Designing an antibody Fv against a Collinsella SCP-2 sterol transfer family protein

This site on the SCP-2 sterol transfer family protein from Collinsella mixes exposed hydrophobic side chains with glutamates and arginines. A binder has to cover the greasy surface while giving any charge it buries a partner to make up for lost water.

The target sequence: MRELFDARAVLFQSEDEGESLCIECAATREGGLAVLQESDGPLTLWCFEESPHRIETEVAPEDMGALLVHFRADNAGMLPAMLRMRFTGHESGQRIRRMLRGLQVPYRVYENAPVR

The starting Fv: VH: EVQLQESGPSLVKPSQTLSLTCSVTGDSVTNRVWSWIRKFPGNKLEYMGYITYSGSTGYHPSLKSRISITRDTSKNQYYLQLNSVTTEDTATYYCASRKRGVWGAGTTVTVSS VL: DIVLTQSPATLSVTPGDSVSLSCRASQSDGAEIHWYQQKSHESPRLLIKYTSTLVSGIPSRFSGSGSGTDFTLSINSVETEDFGMYFCQQKDRPFLTFGGGTKLEIK

Predicted structure:
């Protein structure tokens, strides 16, 4: 879990039959955006050959301009609540990346589990 | 380094069981998640299933009723068993650690009477 | 299940050409595509993950894009080492499926 400011929101959370999924977004300390998806269970292992598995999408502070304009937000800290209003399902991570591509906002994706 | 080699029959009759062996060298079969992947005529790939370092398995939903993946740690091998094959199971079968990007050379299996 | 349809099946080009390879998903919501290259007698290797993220160590002449159900792998100025098969893949819980592939070959 990244260190979070007050500006964060859980977009989706479930736990069912040994499978867990949590999708959360937050403004970073530097004024960017992070979206963290963490899952654990047999579906995760099926899909990624790794469980637990983390996917982190980051938008750097210098790349936030179009995103802030799109949401009419004064700063990154306002975005988590706004994103939660639009992205509430188990596909929220993919849907946010799809929105970022449509807005031509650069992002990076990190997967934090070592290969075994 | 890590090398994977598939072995087994090249021809299997419909309704029979396809059995393949993957021999692992350069690593222990208990150290990684190992998988079976197949490539159909027409070059489509399908991820069939896996076995973990603890021996747990997971399978593609369309295959779940007829697939089994097992291992023998003393031989450093893992196995694919696919029951009740049809001509639609004709493919090149690969053993792999997809996460590491290590695949065997593949073995072609034809299902035909 | 999601079906991934790649086109064209074969693309013949001269080194130096810029090309685009297409992958279409049968469903749009949640679709996200990874791209693999498989050269002759080699294992597939990952080029692009999460539609547009270039994998570390892959040349910058490769790029990916997508919207809705339509996804594209682009190669700017094809080099001789780029010839081979290209596959798209969806890898989003619970889905794991590959497209039929596009063969990139020398004219």
């Amino acid at each position: 879990m990244r260190e979070l400011f007050d500006a964060r929101a859980v977009l989706f959370q479930s736990e069912d039959e040994g499978e867990s999924l949590c999708i959360e977004c937050a403004a970073t300390r530097e004024g960017g955006l992070a979206v963290l998806q963490e899952s654990d269970g047999p579906l995760t292992l099926w899909c990624f050959e790794e469980s637990p598995h983390r996917i982190e999408t980051e938008v750097a502070p210098e790349d936030m301009g179009a995103l802030l304009v799109h949401f009419r937000a004064d700063n990154a800290g306002m975005l988590p609540a706004m994103l939660r209003m639009r992205f509430t399902g188990h596909e929220s991570g993919q849907r946010i990346r799809r929105m970022l591509r449509g807005l031509q906002v650069p992002y990076r994706v990190y997967e934090n589990a070592p290969v075994r | 380094e890590v090398q994977l080699q598939e072995s087994g029959p090249s021809l299997v009759k419909p309704s029979q069981t396809l059995s393949l062996t993957c021999s692992v060298t350069g690593d222990s079969v208990t150290n990684r998640v190992w998988s079976w992947i197949r490539k159909f005529p027409g070059n489509k790939l399908e991820y069939m299933g896996y076995i973990t370092y603890s021996g747990s398995t997971g399978y593609h939903p369309s295959l779940k009723s007829r697939i089994s993946i097992t291992r023998d740690t003393s031989k450093n091998q893992y196995y694919l068993q696919l029951n009740s094959v049809t001509t639609e199971d004709t493919a090149t079968y690969y053993c792999a650690s997809r996460k590491r990007g290590v695949w065997g050379a593949g073995t072609t299996v034809t299902v035909s009477s | 299940d999601i079906v991934l349809t790649q086109s064209p099946a074969t693309l013949s080009v001269t080194p130096g050409d810029s090309v685009s390879l297409s992958c279409r998903a049968s469903q749009s919501d949640g679709a996200e595509i990874h791209w693999y290259q498989q050269k002759s007698h080699e294992s597939p290797r990952l080029l692009i993950k999460y539609t547009s993220t270039l994998v570390s160590g892959i040349p910058s002449r490769f790029s990916g894009s997508g919207s809705g159900t339509d996804f594209t792998l682009s190669i700017n100025s094809v080099e001789t080492e780029d010839f081979g098969m290209y596959f798209c893949q969806q890898k989003d819980r619970p889905f794991l499926t590959f497209g039929g592939g596009t063969k990139l070959e020398i004219k």

All structures and binding outcomes here are computed, not measured. Binder residues carry VH or VL and are numbered sequentially along each chain, while residues without a prefix are the target's. Each design is built on and compared with the baseline, meaning the best design so far.

VH S35D + VH Y59S + VL D29I is predicted to bind much more weakly than the starting Fv, and yields no reliable model. In the baseline, VH Ser35 hydrogen bonds to Glu49, VH Tyr59 grazes Trp46, and VL Asp29 pairs with Arg95 while sitting near Glu91. An aspartate beside Glu49 probably repels it, though the three replacements cannot be separated.

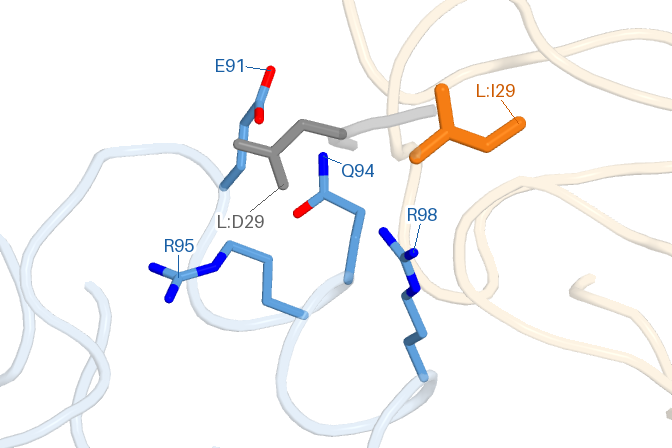
VL D29I on the baseline pose near Glu91 and Arg95, with the old side chain gray, the new one orange and target residues blue. In every panel, a dashed line is a polar contact in that particular model; the description keeps to bonds found in a majority of the models.

With VH K99Y + VL R93N + VL L96M, the Fv is expected to bind far worse. Its placement is uncertain, but the replacements remove the positive partners of two salt bridges, VH Lys99 to Glu50 and VL Arg93 to Glu19. That plausibly matters more than exchanging VL Leu96, which lies against Trp46, for another hydrophobic residue.

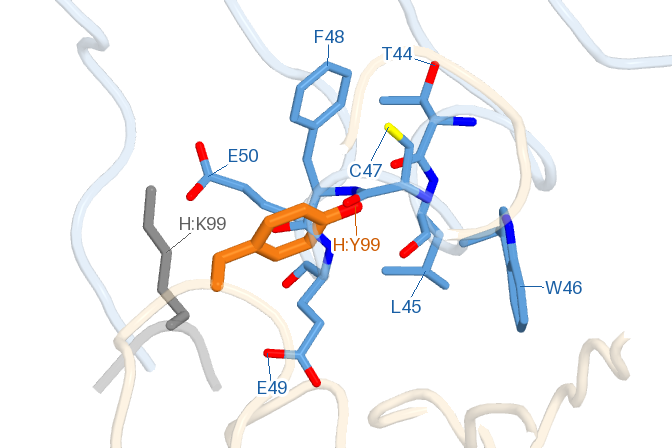
VH K99Y on the baseline pose, with Glu49 and Glu50.

The predicted outcome for VH N31E + VL Y50R + VL R93T is a large loss, with no dependable pose. VH Asn31 is peripheral, but VL Tyr50 rests against Ile55, Arg97 and Val109 and hydrogen bonds to Glu111. Arginine likely fits that ring's space poorly and brings positive charge near Arg97, while VL Thr93 cannot form the Glu19 salt bridge.

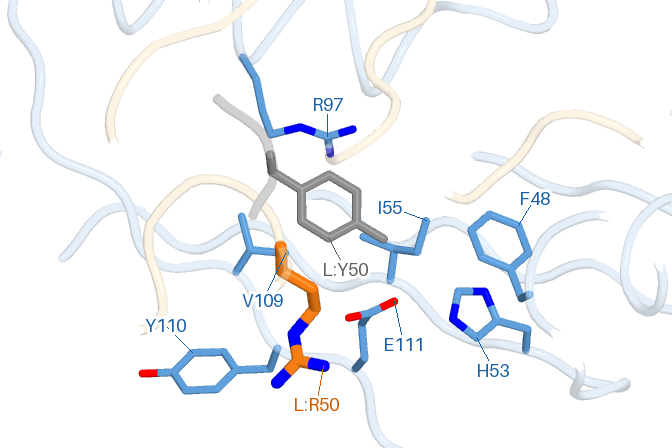
VL Y50R on the baseline pose, among Ile55, Arg97, Val109 and Glu111.

VL D29N + VL E32D is modelled as much stronger than the baseline, and both replacements are carried forward. In CDR-L1, VL Asn29 gives up the Arg95 salt bridge but no longer puts a negative charge beside Glu91. VL Asp32 keeps the bridges to Arg97 and Arg101, although VL Ser52 loses its hydrogen bond to Tyr107. Less repulsion or a shorter, less flexible acid could each explain the gain.

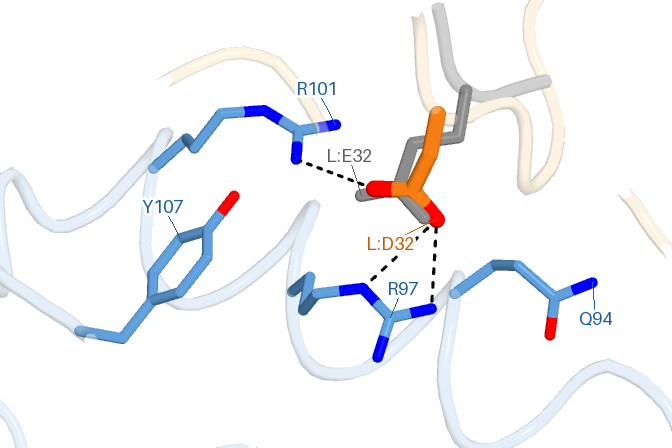
VL E32D with Gln94, Arg97, Arg101 and Tyr107.

If VH R98S + VL A31P + VL D32S is made, predicted binding is far worse, and no convincing complex emerges. Baseline VH Arg98 pairs with Glu49 and hydrogen bonds to the backbone of Trp46 and Cys47, while VL Asp32 holds Arg97 and Arg101. Serine presumably lacks the charge and reach for either job. Proline in place of VL Ala31, which only brushes Arg101, may also distort the loop.

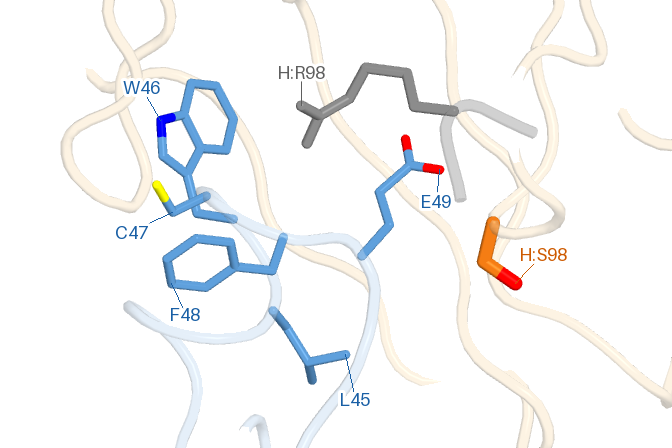
VH R98S on the baseline pose, with Trp46, Cys47 and Glu49.

For VH S35G + VL R93Y, the computed result is a large loss without a trustworthy pose. Glycine removes the hydroxyl that bonds to Glu49. Baseline VL Arg93 lies along Leu21, Leu43, Thr44, Cys47 and Phe48 while pairing with Glu19, and a rigid, neutral tyrosine probably cannot do both.

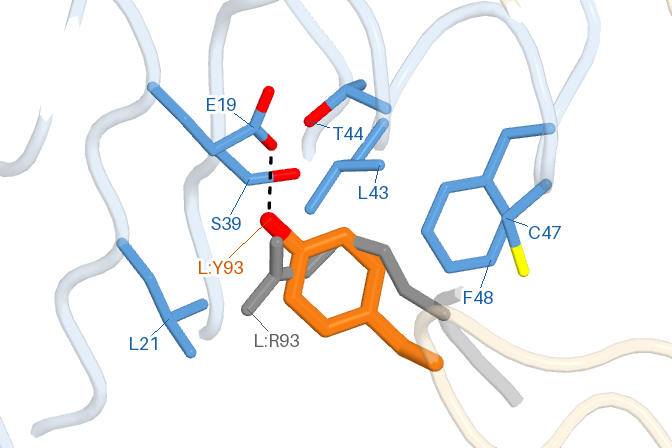
VL R93Y with Glu19, Leu21, Leu43 and Phe48.

VH V33L + VH S35D + VL G30V comes out much weaker than the baseline in the prediction. VH Leu33 adds contact with Leu45 and VL Val30 stays marginal, but VH Asp35 trades a hydrogen bond to Glu49 for a like charge beside it. VH Tyr47 also lets go of Glu49, and VH Arg98 loses its bond to the Cys47 backbone. The disrupted polar network seems to outweigh the added packing.

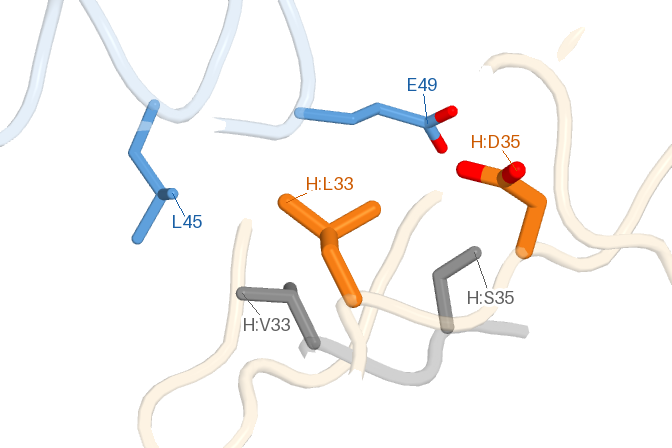
VH V33L + VH S35D beside Leu45 and Glu49.

With VH S35N + VL D92Q + VL R93S, the Fv is expected to bind far worse. VH Asn35 does not keep the Glu49 hydrogen bond, and VH Tyr47 loses its own, so being polar and neutral may not suffice here. VL Gln92 leaves Gln94, and VL Ser93 merely skims Trp46, giving up arginine's packing and its bridge to Glu19.

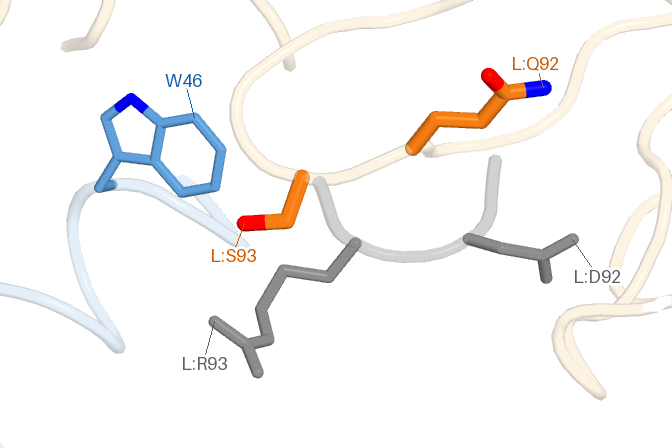
VL R93S + VL D92Q near Trp46, with the old binder laid onto the new pose.

The predicted outcome for VH T52D + VH Y53F + VL V55E is a large gain, and all three replacements join the baseline. VH Asp52 touches Leu45 more lightly than the threonine does, and neither VH position 53 nor VL position 55 has a persistent target contact before or after. The contacts do not explain this result. Loop shape or longer-range electrostatics might contribute, but no single replacement can be credited.

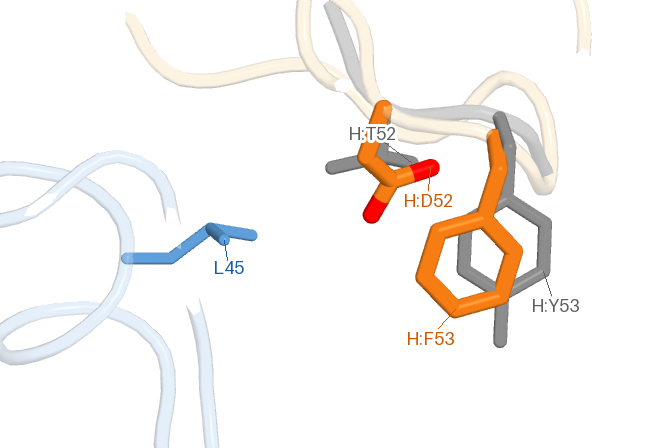
VH T52D + VH Y53F with Leu45.

VL S52A + VL K91N is modelled as much weaker than this new baseline. VL Ala52 grazes Tyr107 just as serine does, whereas VL Asn91 loses the lysine's packing against Phe48. The salt bridge from VH Arg98 to Glu49 also disappears. Lysine's long hydrocarbon stem may be what suits the aromatic ring.

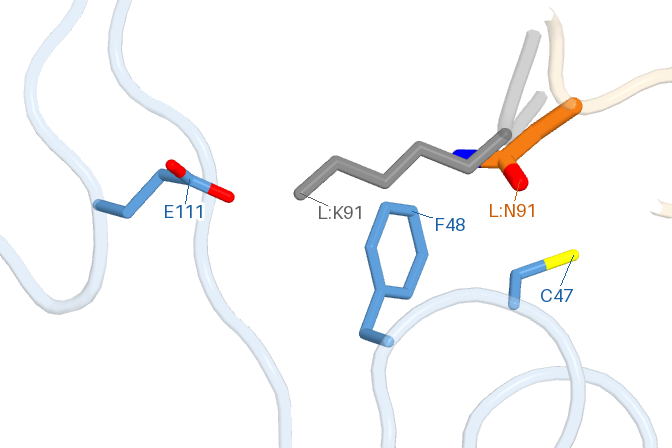
VL K91N with Cys47, Phe48 and Glu111.

If VL S52R + VL D92V + VL L96A is made, computed binding is far worse. VL Arg52 gains packing against Tyr107, but VL Tyr50 loses its backbone hydrogen bond to that residue. VL Val92 drops the Gln94 contact, and VL Ala96 loses leucine's light touch on Trp46 and Cys47. The new contacts apparently do not pay for a looser CDR-L3.

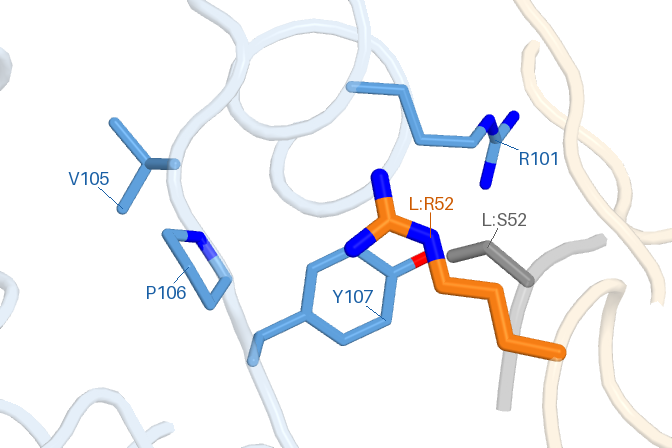
VL S52R with Arg101, Pro106 and Tyr107.

For VL D92G + VL R93F, the prediction is a large loss. VL Phe93 finds Leu43 and Trp46 but gives up Glu19 and Leu21, while VL Gly92 leaves Gln94 and neighbouring VL Lys91 comes off Phe48. Hydrophobic contact alone seems a poor substitute for arginine, though glycine's flexibility could share the blame.

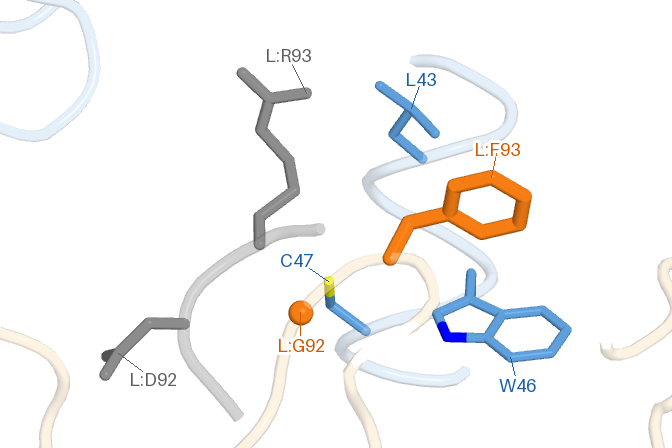
VL R93F + VL D92G near Leu43, Trp46 and Cys47, with the old binder laid onto the new pose.

VH Y50Q + VL Y50M + VL T51Y is predicted to be much weaker than the baseline and cannot be placed reliably. It removes the ring of VH Tyr50 from Leu45 and Trp46, and that of VL Tyr50 from Ile55 and Val109, along with the hydrogen bond to Glu111. Flexible side chains probably cover these surfaces less well, and tyrosine may be too bulky where VL Thr51 meets Arg101.

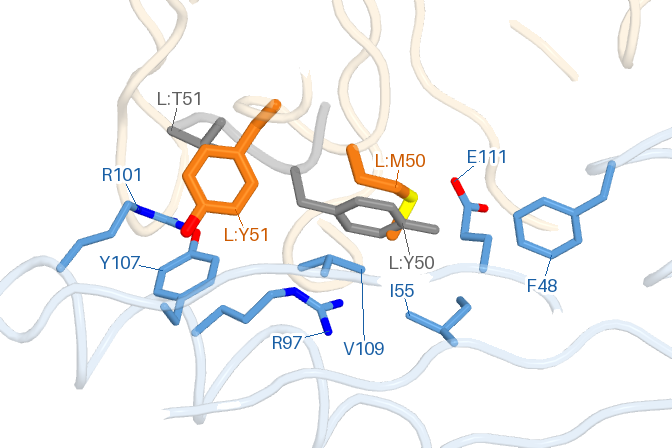
VL Y50M + VL T51Y on the baseline pose, with Ile55, Arg97, Arg101 and Glu111.

With VL T51S + VL S52D, the Fv is expected to bind far worse, again with an uncertain pose. VL Thr51 loses a methyl group next to Arg101, and an acid replaces VL Ser52 at the edge of Tyr107. These modest contacts do not account for so large a drop.

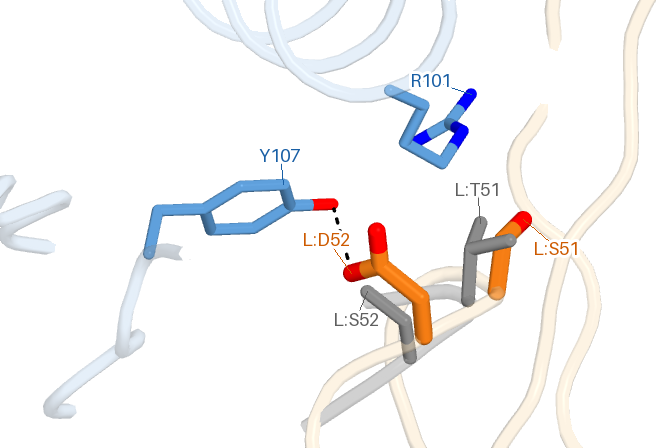
VL S52D + VL T51S with Arg101 and Tyr107.

The computed outcome for VL D32E + VL P94G is a large loss. VL Glu32 still bridges Arg97 and Arg101 and adds a hydrogen bond to Tyr107, but VL Gly94 loses proline's contact with Leu43. The Fv shifts, and both VH Ser35 and VH Tyr47 lose their hydrogen bonds to Glu49. Proline may hold CDR-L3 in shape, though the longer acid could also contribute to the shift.

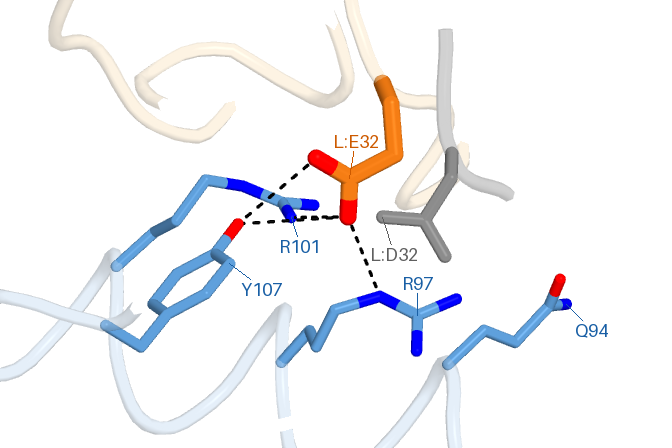
VL D32E with Arg97, Arg101 and Tyr107.

The best design overall is VH T52D + VH Y53F + VL D29N + VL E32D + VL V55E. It has a confidently modelled interface and is predicted to bind far better than the start.

Its sequence: VH: EVQLQESGPSLVKPSQTLSLTCSVTGDSVTNRVWSWIRKFPGNKLEYMGYIDFSGSTGYHPSLKSRISITRDTSKNQYYLQLNSVTTEDTATYYCASRKRGVWGAGTTVTVSS VL: DIVLTQSPATLSVTPGDSVSLSCRASQSNGADIHWYQQKSHESPRLLIKYTSTLESGIPSRFSGSGSGTDFTLSINSVETEDFGMYFCQQKDRPFLTFGGGTKLEIK

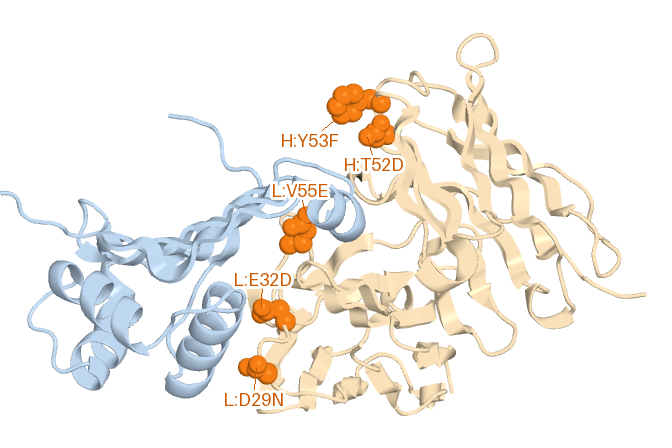
The final complex, with the target pale blue, the binder pale orange and the replaced side chains as orange spheres.

The predictions favor a binder that surrounds Glu49 with hydrogen bond donors: small VH Ser35, aromatic VH Tyr47 and positive VH Arg98, with VH Lys99 pairing with Glu50 next door. They favor VH Tyr50 over Leu45 and Trp46, and VL Tyr50 against Ile55, Val109 and Glu111. In CDR-L3, the preferred set is long VL Lys91 on Phe48, VL Asp92 on Gln94, rigid VL Pro94 on Leu43, and VL Arg93 spanning hydrophobic surface to reach Glu19. In CDR-L1, it is short, acidic VL Asp32 for Arg97 and Arg101 together with neutral VL Asn29 near Glu91. VH Asp52, VH Phe53 and VL Glu55 are favored as a group, for unclear reasons.

The predictions disfavor placing an acid beside Glu49, removing the contacting tyrosine rings, or swapping the interface arginines for small or aromatic residues. Since every design changes several positions, these preferences are inferences from combinations.